Mutating a minibinder against a VOC family protein

The surface this binder covers is made largely of beta strands, with aromatic and aliphatic side chains lying among acidic residues and histidines, and loops around the rim. It belongs to a VOC family protein from Actinomycetota. The binder, 66 residues long, meets it with two helices. Structures and binding changes alike are computed here; none is measured.

Target sequence: MTESGTPRPPDVFVVLDALDAARLASFWAKALHYRRLERMEQYEVLAPPEGVAAPVMLLQQVTEPTPGKLRMHLDLHVPDAEAEAHRLVALGATRIGEGTLGEIRWICMSDPEGNVFDLGWQ

Starting binder: SEDEKLLKKKRKEFLEKAERWRKARREGNKEEEKRLEEELDELDTQSRMLAARMYKKMMQEREQNQ

Every mutation is in the binder. Each candidate is made from the running best, initially the starting design, and compared with it.

1. After p.Leu6Phe + p.Arg22Met + p.Ala51Ser, does the binder hold the target more or less avidly? Result: Less avidly, the prediction suggests. No reliable bound structure emerges. In the starting design, Leu6 rests on target Leu101, Ala51 lies against target Tyr43, and Arg22 hydrogen-bonds to target Thr63 and pairs with target Glu64. Methionine cannot form that salt bridge, and serine adds polarity at a packed site, but the mutations cannot be judged separately.

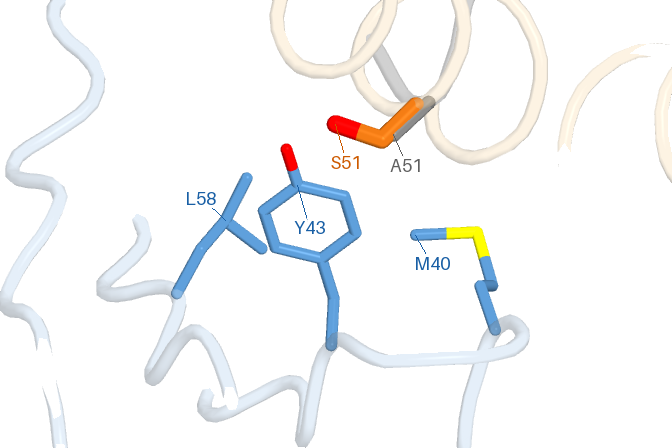
The site of p.Ala51Ser with target Met40, Tyr43 and Leu58, the old side chain in gray, the new in orange and the target's residues in blue. These views use one predicted model apiece and draw its polar contacts as dashes; the text follows the consensus of the predictions, so the two can differ.

2. What is the expected binding outcome of p.Thr45Met? Result: Probably unchanged binding. Methionine lies against target Trp106 as threonine does, and binder Lys56 picks up a contact with target Phe13. This second-helix position seems to have room for a longer, greasier side chain without rewarding it, and Thr45 stays.

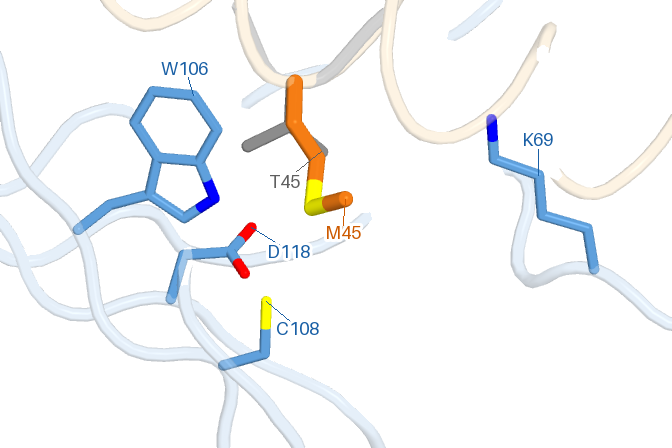
The mutation p.Thr45Met with target Lys69, Trp106, Cys108 and Asp118.

3. Is binding lost with p.Leu6Val? Result: No, it is predicted to be preserved. The shorter valine only grazes target Leu101, which leucine reaches from the first helix. That contact therefore appears dispensable, although with nothing gained the running best keeps Leu6.

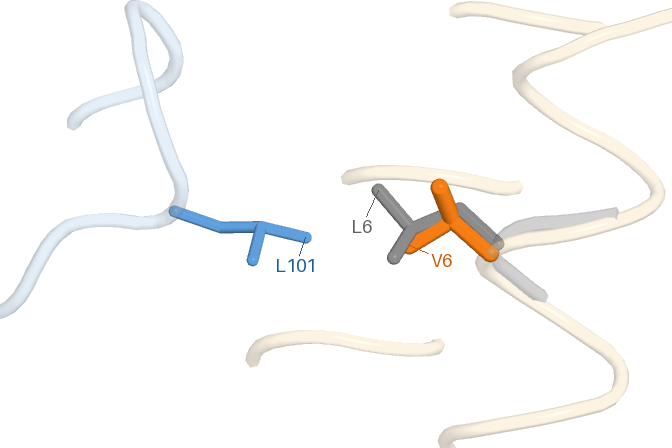
The mutation p.Leu6Val with target Leu101.

4. Does p.Arg11Lys + p.Glu42Arg make binding more or less avid? Result: Apparently neither; modelled binding looks unchanged. Arg11 rests on target Gln42 and hydrogen-bonds to the backbone of target Gln61, whereas lysine forms a salt bridge with target Glu41. Binder position 42 goes from brushing the target to making no lasting contact. Binder Leu7 gains target Tyr43, while binder Arg22 loses its hydrogen bond to target Thr63. These exchanges may cancel, and neither mutation is kept.

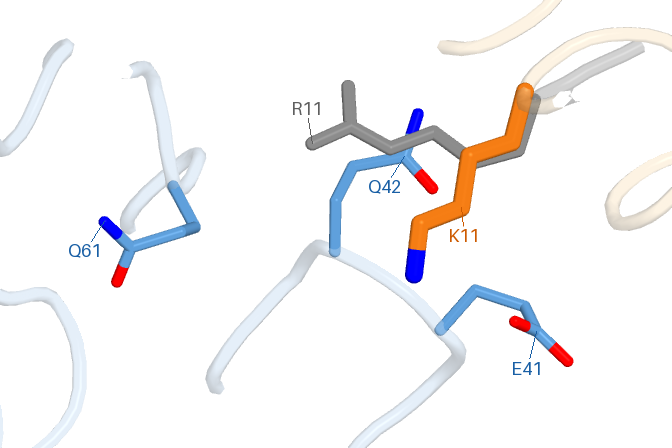
The mutation p.Arg11Lys with target Glu41, Gln42 and Gln61.

5. What should be expected of p.Leu50Ile + p.Tyr55Phe? Result: Probably the same predicted binding. Isoleucine takes over leucine's contact with target Leu101. Phenylalanine keeps tyrosine's place among target Phe13, Leu37, Val45 and Val56, giving up only Ala47. This hydrophobic patch seems content with the ring and indifferent to its hydroxyl. The running best is unaltered.

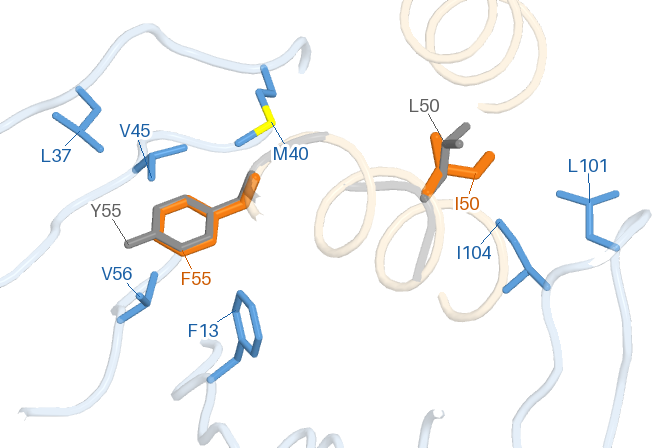
The mutations p.Tyr55Phe and p.Leu50Ile with target residues including Phe13, Leu37, Val45, Val56 and Leu101.

6. Is binding lost with p.Glu4Asp + p.Met49Glu? Result: Yes, predicted binding falls steeply. The candidate cannot be placed on the target with confidence. Glu4 has no stable contact to lose, but Met49 sits against target Ile104, Trp106 and Asp118. Glutamate there would bring a negative charge up against nonpolar side chains and another acid, making it the likelier cause, though it is not tested alone.

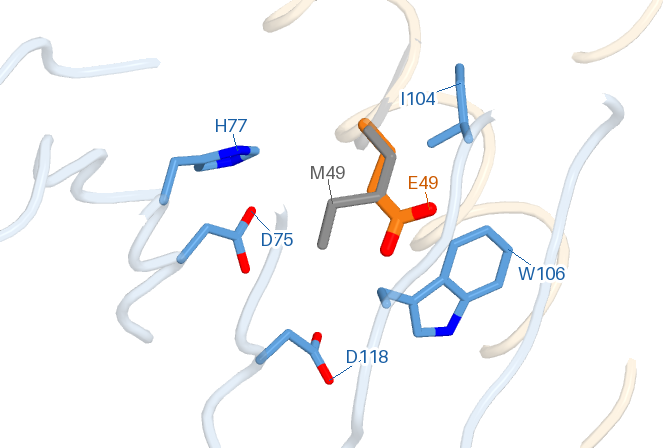
The mutation p.Met49Glu, laid onto the earlier design's pose, with target Asp75, His77, Ile104, Trp106 and Asp118.

7. After p.Arg11Lys + p.Ser47Ile + p.Arg48Lys, is the target bound more or less avidly? Result: Far less avidly, by prediction. The bound arrangement becomes uncertain. Lys11 is tolerated in candidate 4, which points toward the other mutations. Ser47 lies against target Tyr43, where a branched isoleucine may not fit. Arg48 contacts target Val15, Tyr43 and His73 and forms salt bridges with target Asp75 and Asp118; lysine keeps the charge but lacks arginine's broad hydrogen-bonding head.

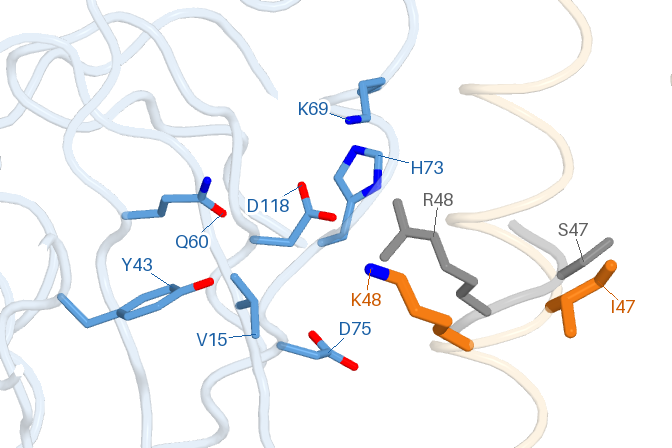
The mutations p.Arg48Lys and p.Ser47Ile with target residues including Tyr43, His73, Asp75 and Asp118.

8. What is the expected binding outcome of p.Glu4Lys + p.Lys8Ile + p.Leu50Asn? Result: Probably greatly diminished binding. There is no trustworthy complex to inspect. Isoleucine removes the positive charge of Lys8, which rests on target Glu41, and asparagine puts a polar amide where Leu50 meets target Leu101. Either could hurt, and the charge reversal at position 4, away from the interface, cannot be excluded.

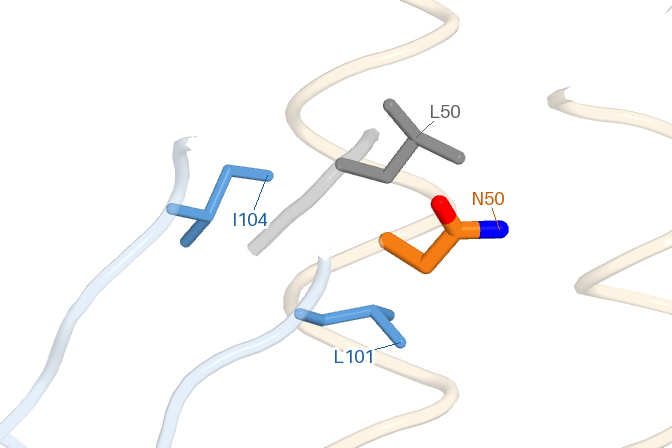
The mutation p.Leu50Asn with target Leu101 and Ile104.

9. Is binding lost with p.Glu37Lys + p.Tyr55Lys? Result: Yes, a large decline is predicted. No convincing bound structure is found. Binder Glu37 has no steady partner on the target, so suspicion falls on position 55. Lysine would remove the ring from the patch around target Phe13 and Leu37 and leave a charge in its place.

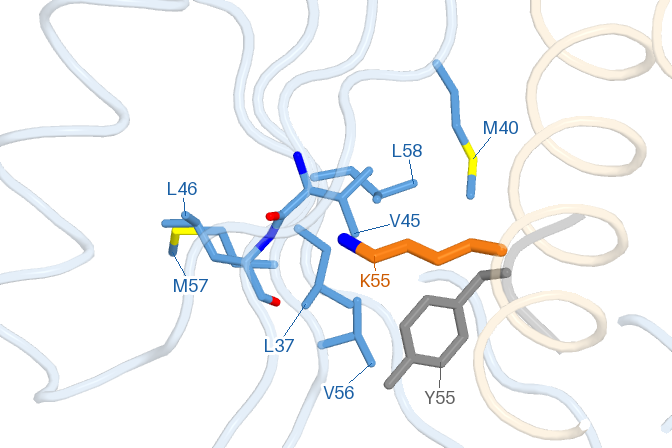
The mutation p.Tyr55Lys, laid onto the earlier design's pose, with target residues including Leu37, Met40, Val45 and Val56.

10. With p.Tyr55Glu + p.Gln66Glu, is binding more or less avid? Result: Less avid, it seems from the model. Again the placement is unreliable. The terminal Gln66 only skims target Glu50, though an acid there might be repelled. More tellingly, the hydrophobic patch around binder Tyr55 has now been offered each charge with poor results. Neither is tested alone, but both suggest a need for a nonpolar side chain.

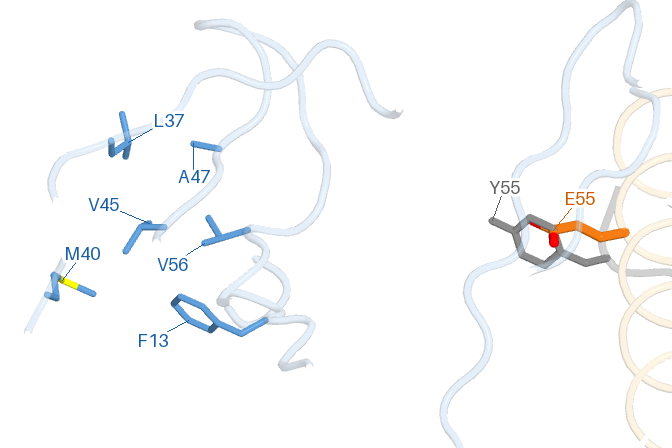
The mutation p.Tyr55Glu with target Phe13, Leu37, Met40, Val45, Ala47 and Val56.

11. What binding outcome is expected from p.Glu42Gln + p.Arg48Met? Result: Probably no change. Gln42, like glutamate, stays at the fringe. Met48 gives up arginine's salt bridges and its contacts with target His73, but keeps the backbone hydrogen bond to target Tyr43 and packs against target Val15, Leu58 and Asp75. Binder Asp44 and Thr45 gain contacts with target Lys69. Packing may thus substitute for charge pairing at position 48, although Arg48 stays in the running best.

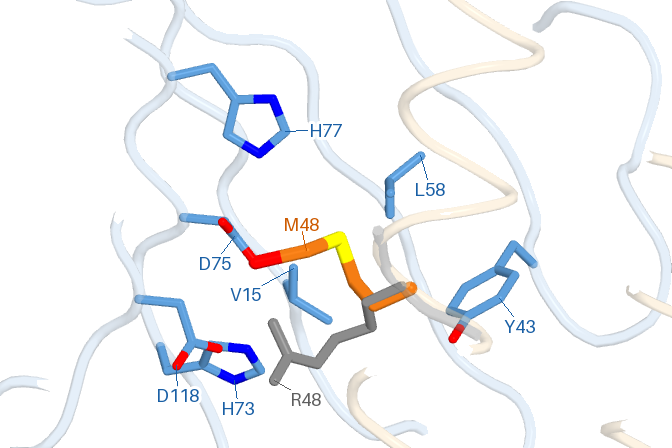
The mutation p.Arg48Met with target residues including Val15, Tyr43, Leu58, Asp75 and Asp118.

12. Is binding lost with p.Glu4Ala? Result: No, predicted binding improves. Neither residue makes a lasting contact with the target, so the interface does not explain the gain. Alanine favors helices and might steady the first one, but that is conjecture. This candidate becomes the running best.

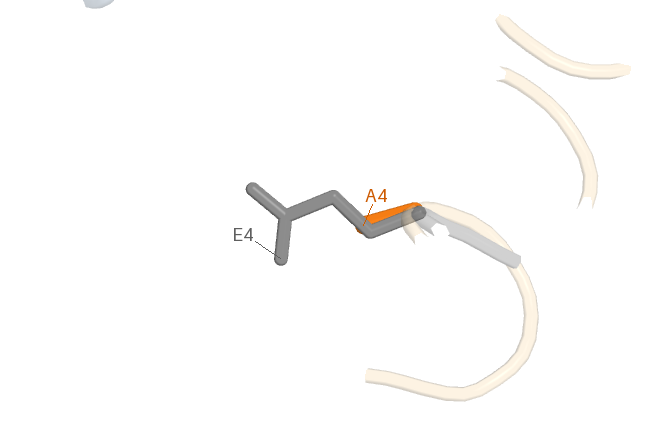
The mutation p.Glu4Ala, with no target residue close enough to be drawn.

13. After p.Arg11His + p.Arg62Glu, does the binder hold the target more or less avidly? Result: More avidly, the prediction suggests. His11 keeps arginine's contact with target Gln42, adds a hydrogen bond to it and also lies against target Glu41. Near the end of the second helix, Arg62 faces the like charge of target Arg35, and glutamate turns that encounter into a salt bridge. Binder Lys10 loses touch with target Leu101. Either mutation could contribute, and both enter the running best.

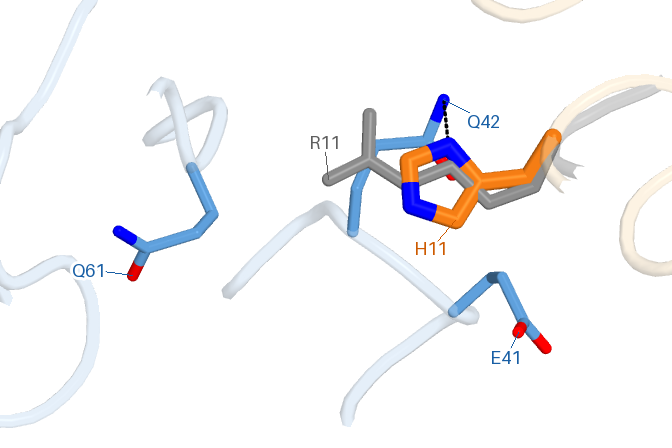
The mutation p.Arg11His with target Glu41, Gln42 and Gln61.

14. What is the expected binding outcome of p.His11Arg + p.Thr45Ile + p.Arg48Lys? Result: Probably diminished binding. Restoring Arg11 forfeits the hydrogen bond to target Gln42 and the contact with target Glu41. Ile45 still meets target Trp106. Lys48 keeps the salt bridges but no longer packs against target Tyr43 or His73. Elsewhere, binder Arg22 parts from target Glu64, and binder Leu50 from target Leu101. Several modest losses may add up, with no single cause established.

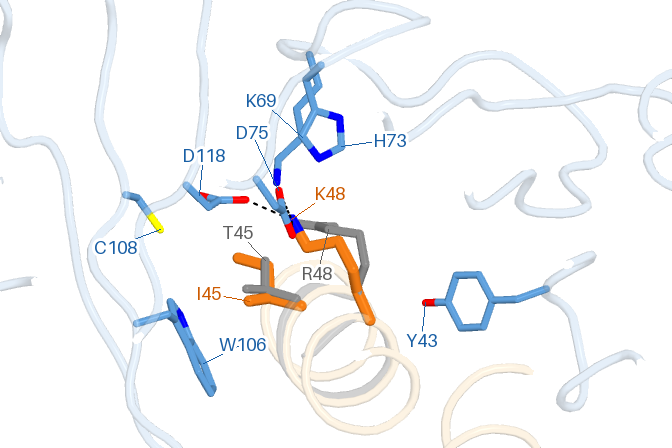
The mutations p.Arg48Lys and p.Thr45Ile with target residues including Tyr43, His73, Asp75, Trp106 and Asp118.

15. Is binding lost with p.Leu50Phe + p.Glu62Pro? Result: Yes, modelled binding drops sharply. Phe50 reaches target Ile104 as well as Leu101, and the first helix trades some contacts for others, binder Leu7 leaving target Met40, for example. Proline abolishes the salt bridge to target Arg35 and may also disturb the end of the second helix. The larger ring's own effect cannot be separated from this.

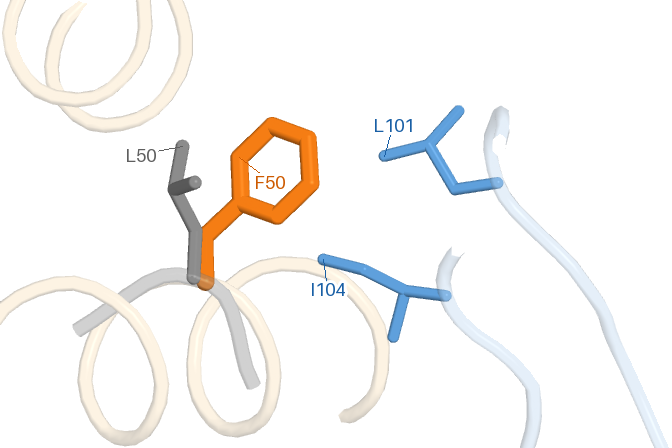
The mutation p.Leu50Phe with target Leu101 and Ile104.

16. Does p.Glu62Ile make binding more or less avid? Result: Much less avid, according to the prediction. Isoleucine has no steady target contact, and the salt bridge to target Arg35 disappears with no other contact changing. This single mutation isolates the value of Glu62, and suggests that losing it could account for much of candidate 15's decline.

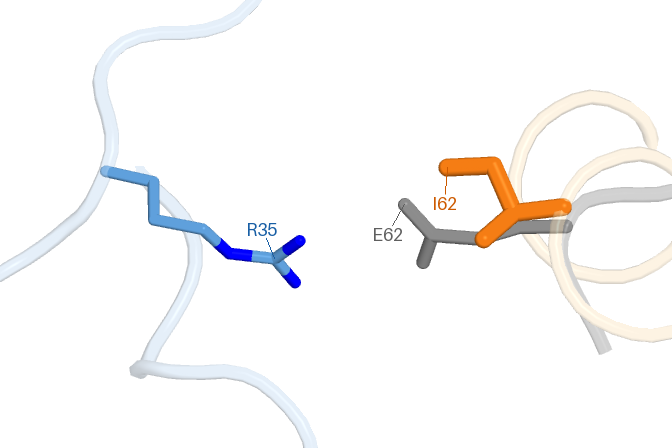
The mutation p.Glu62Ile with target Arg35.

17. What should be expected of p.Arg48Lys + p.Glu62Ala? Result: Probably much weaker predicted binding. Lys48 retains most of arginine's contacts, salt bridges included, but loses the hydrogen bond to target His73. Ala62 cannot pair with target Arg35, and binder Arg22's added contacts with target Thr63 and Glu64 do not compensate. Given candidate 16, the missing glutamate may be explanation enough.

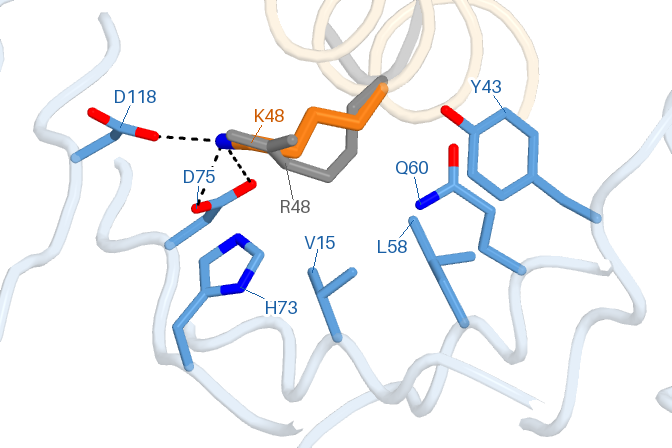
The mutation p.Arg48Lys with target residues including Val15, Tyr43, His73, Asp75 and Asp118.

18. Is binding lost with p.Leu50Ile + p.Lys56Phe + p.Gln60Glu? Result: No, a gain is predicted. Phe56 gives up lysine's hydrogen bonds to target His77 and the backbone of target Trp121, and lies against target Asp11, Phe13 and His77. Binder Ala52 also gains target His77. Ile50 keeps the contact with target Leu101, as in the neutral candidate 5, and binder position 60 stays off the interface. The new aromatic packing is the most plausible cause, though it is not isolated. All three mutations are kept.

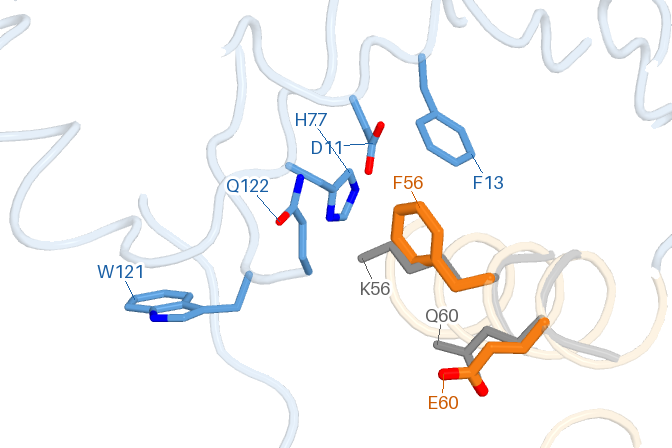
The mutations p.Lys56Phe and p.Gln60Glu with target residues including Asp11, Phe13, His77 and Trp121.

Candidate 18 is the best design overall, carrying p.Glu4Ala + p.Arg11His + p.Leu50Ile + p.Lys56Phe + p.Gln60Glu + p.Arg62Glu. Its interface is modelled with confidence, and it is predicted to bind far better than the starting design.

Final binder: SEDAKLLKKKHKEFLEKAERWRKARREGNKEEEKRLEEELDELDTQSRMIAARMYFKMMEEEEQNQ

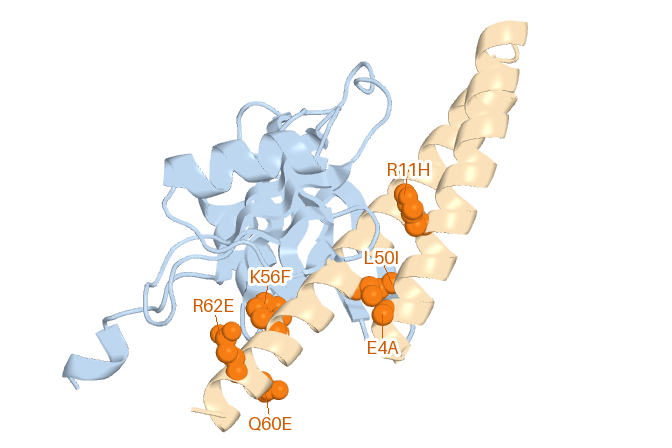
The whole final complex, with the target in pale blue, the binder in pale orange and the side chains that differ from the start as orange spheres.

The predictions favor a binder whose second helix lays nonpolar side chains across the target's strands. That means tyrosine or phenylalanine at binder position 55 for the patch around target Phe13 and Leu37, methionine at 49 against target Ile104 and Trp106, and leucine or isoleucine at 50 against target Leu101. Phenylalanine at 56, beside target Phe13 and His77, also appears welcome. Binder position 48 takes arginine, pairing with target Asp75 and Asp118, or methionine, which packs instead. Lysine there appears only in poorer candidates, always with other mutations.

At the rim, the clearest predicted preference is for glutamate at binder position 62, opposite target Arg35. Histidine at 11 appears to suit target Glu41 and Gln42, and alanine at 4 helps for reasons the contacts do not reveal. Positions 6, 42 and 45 allow some variation. The changes to avoid are removing the acid at 62 and, on evidence from combined mutations, placing a charge at 49 or 55 or a polar side chain at 50.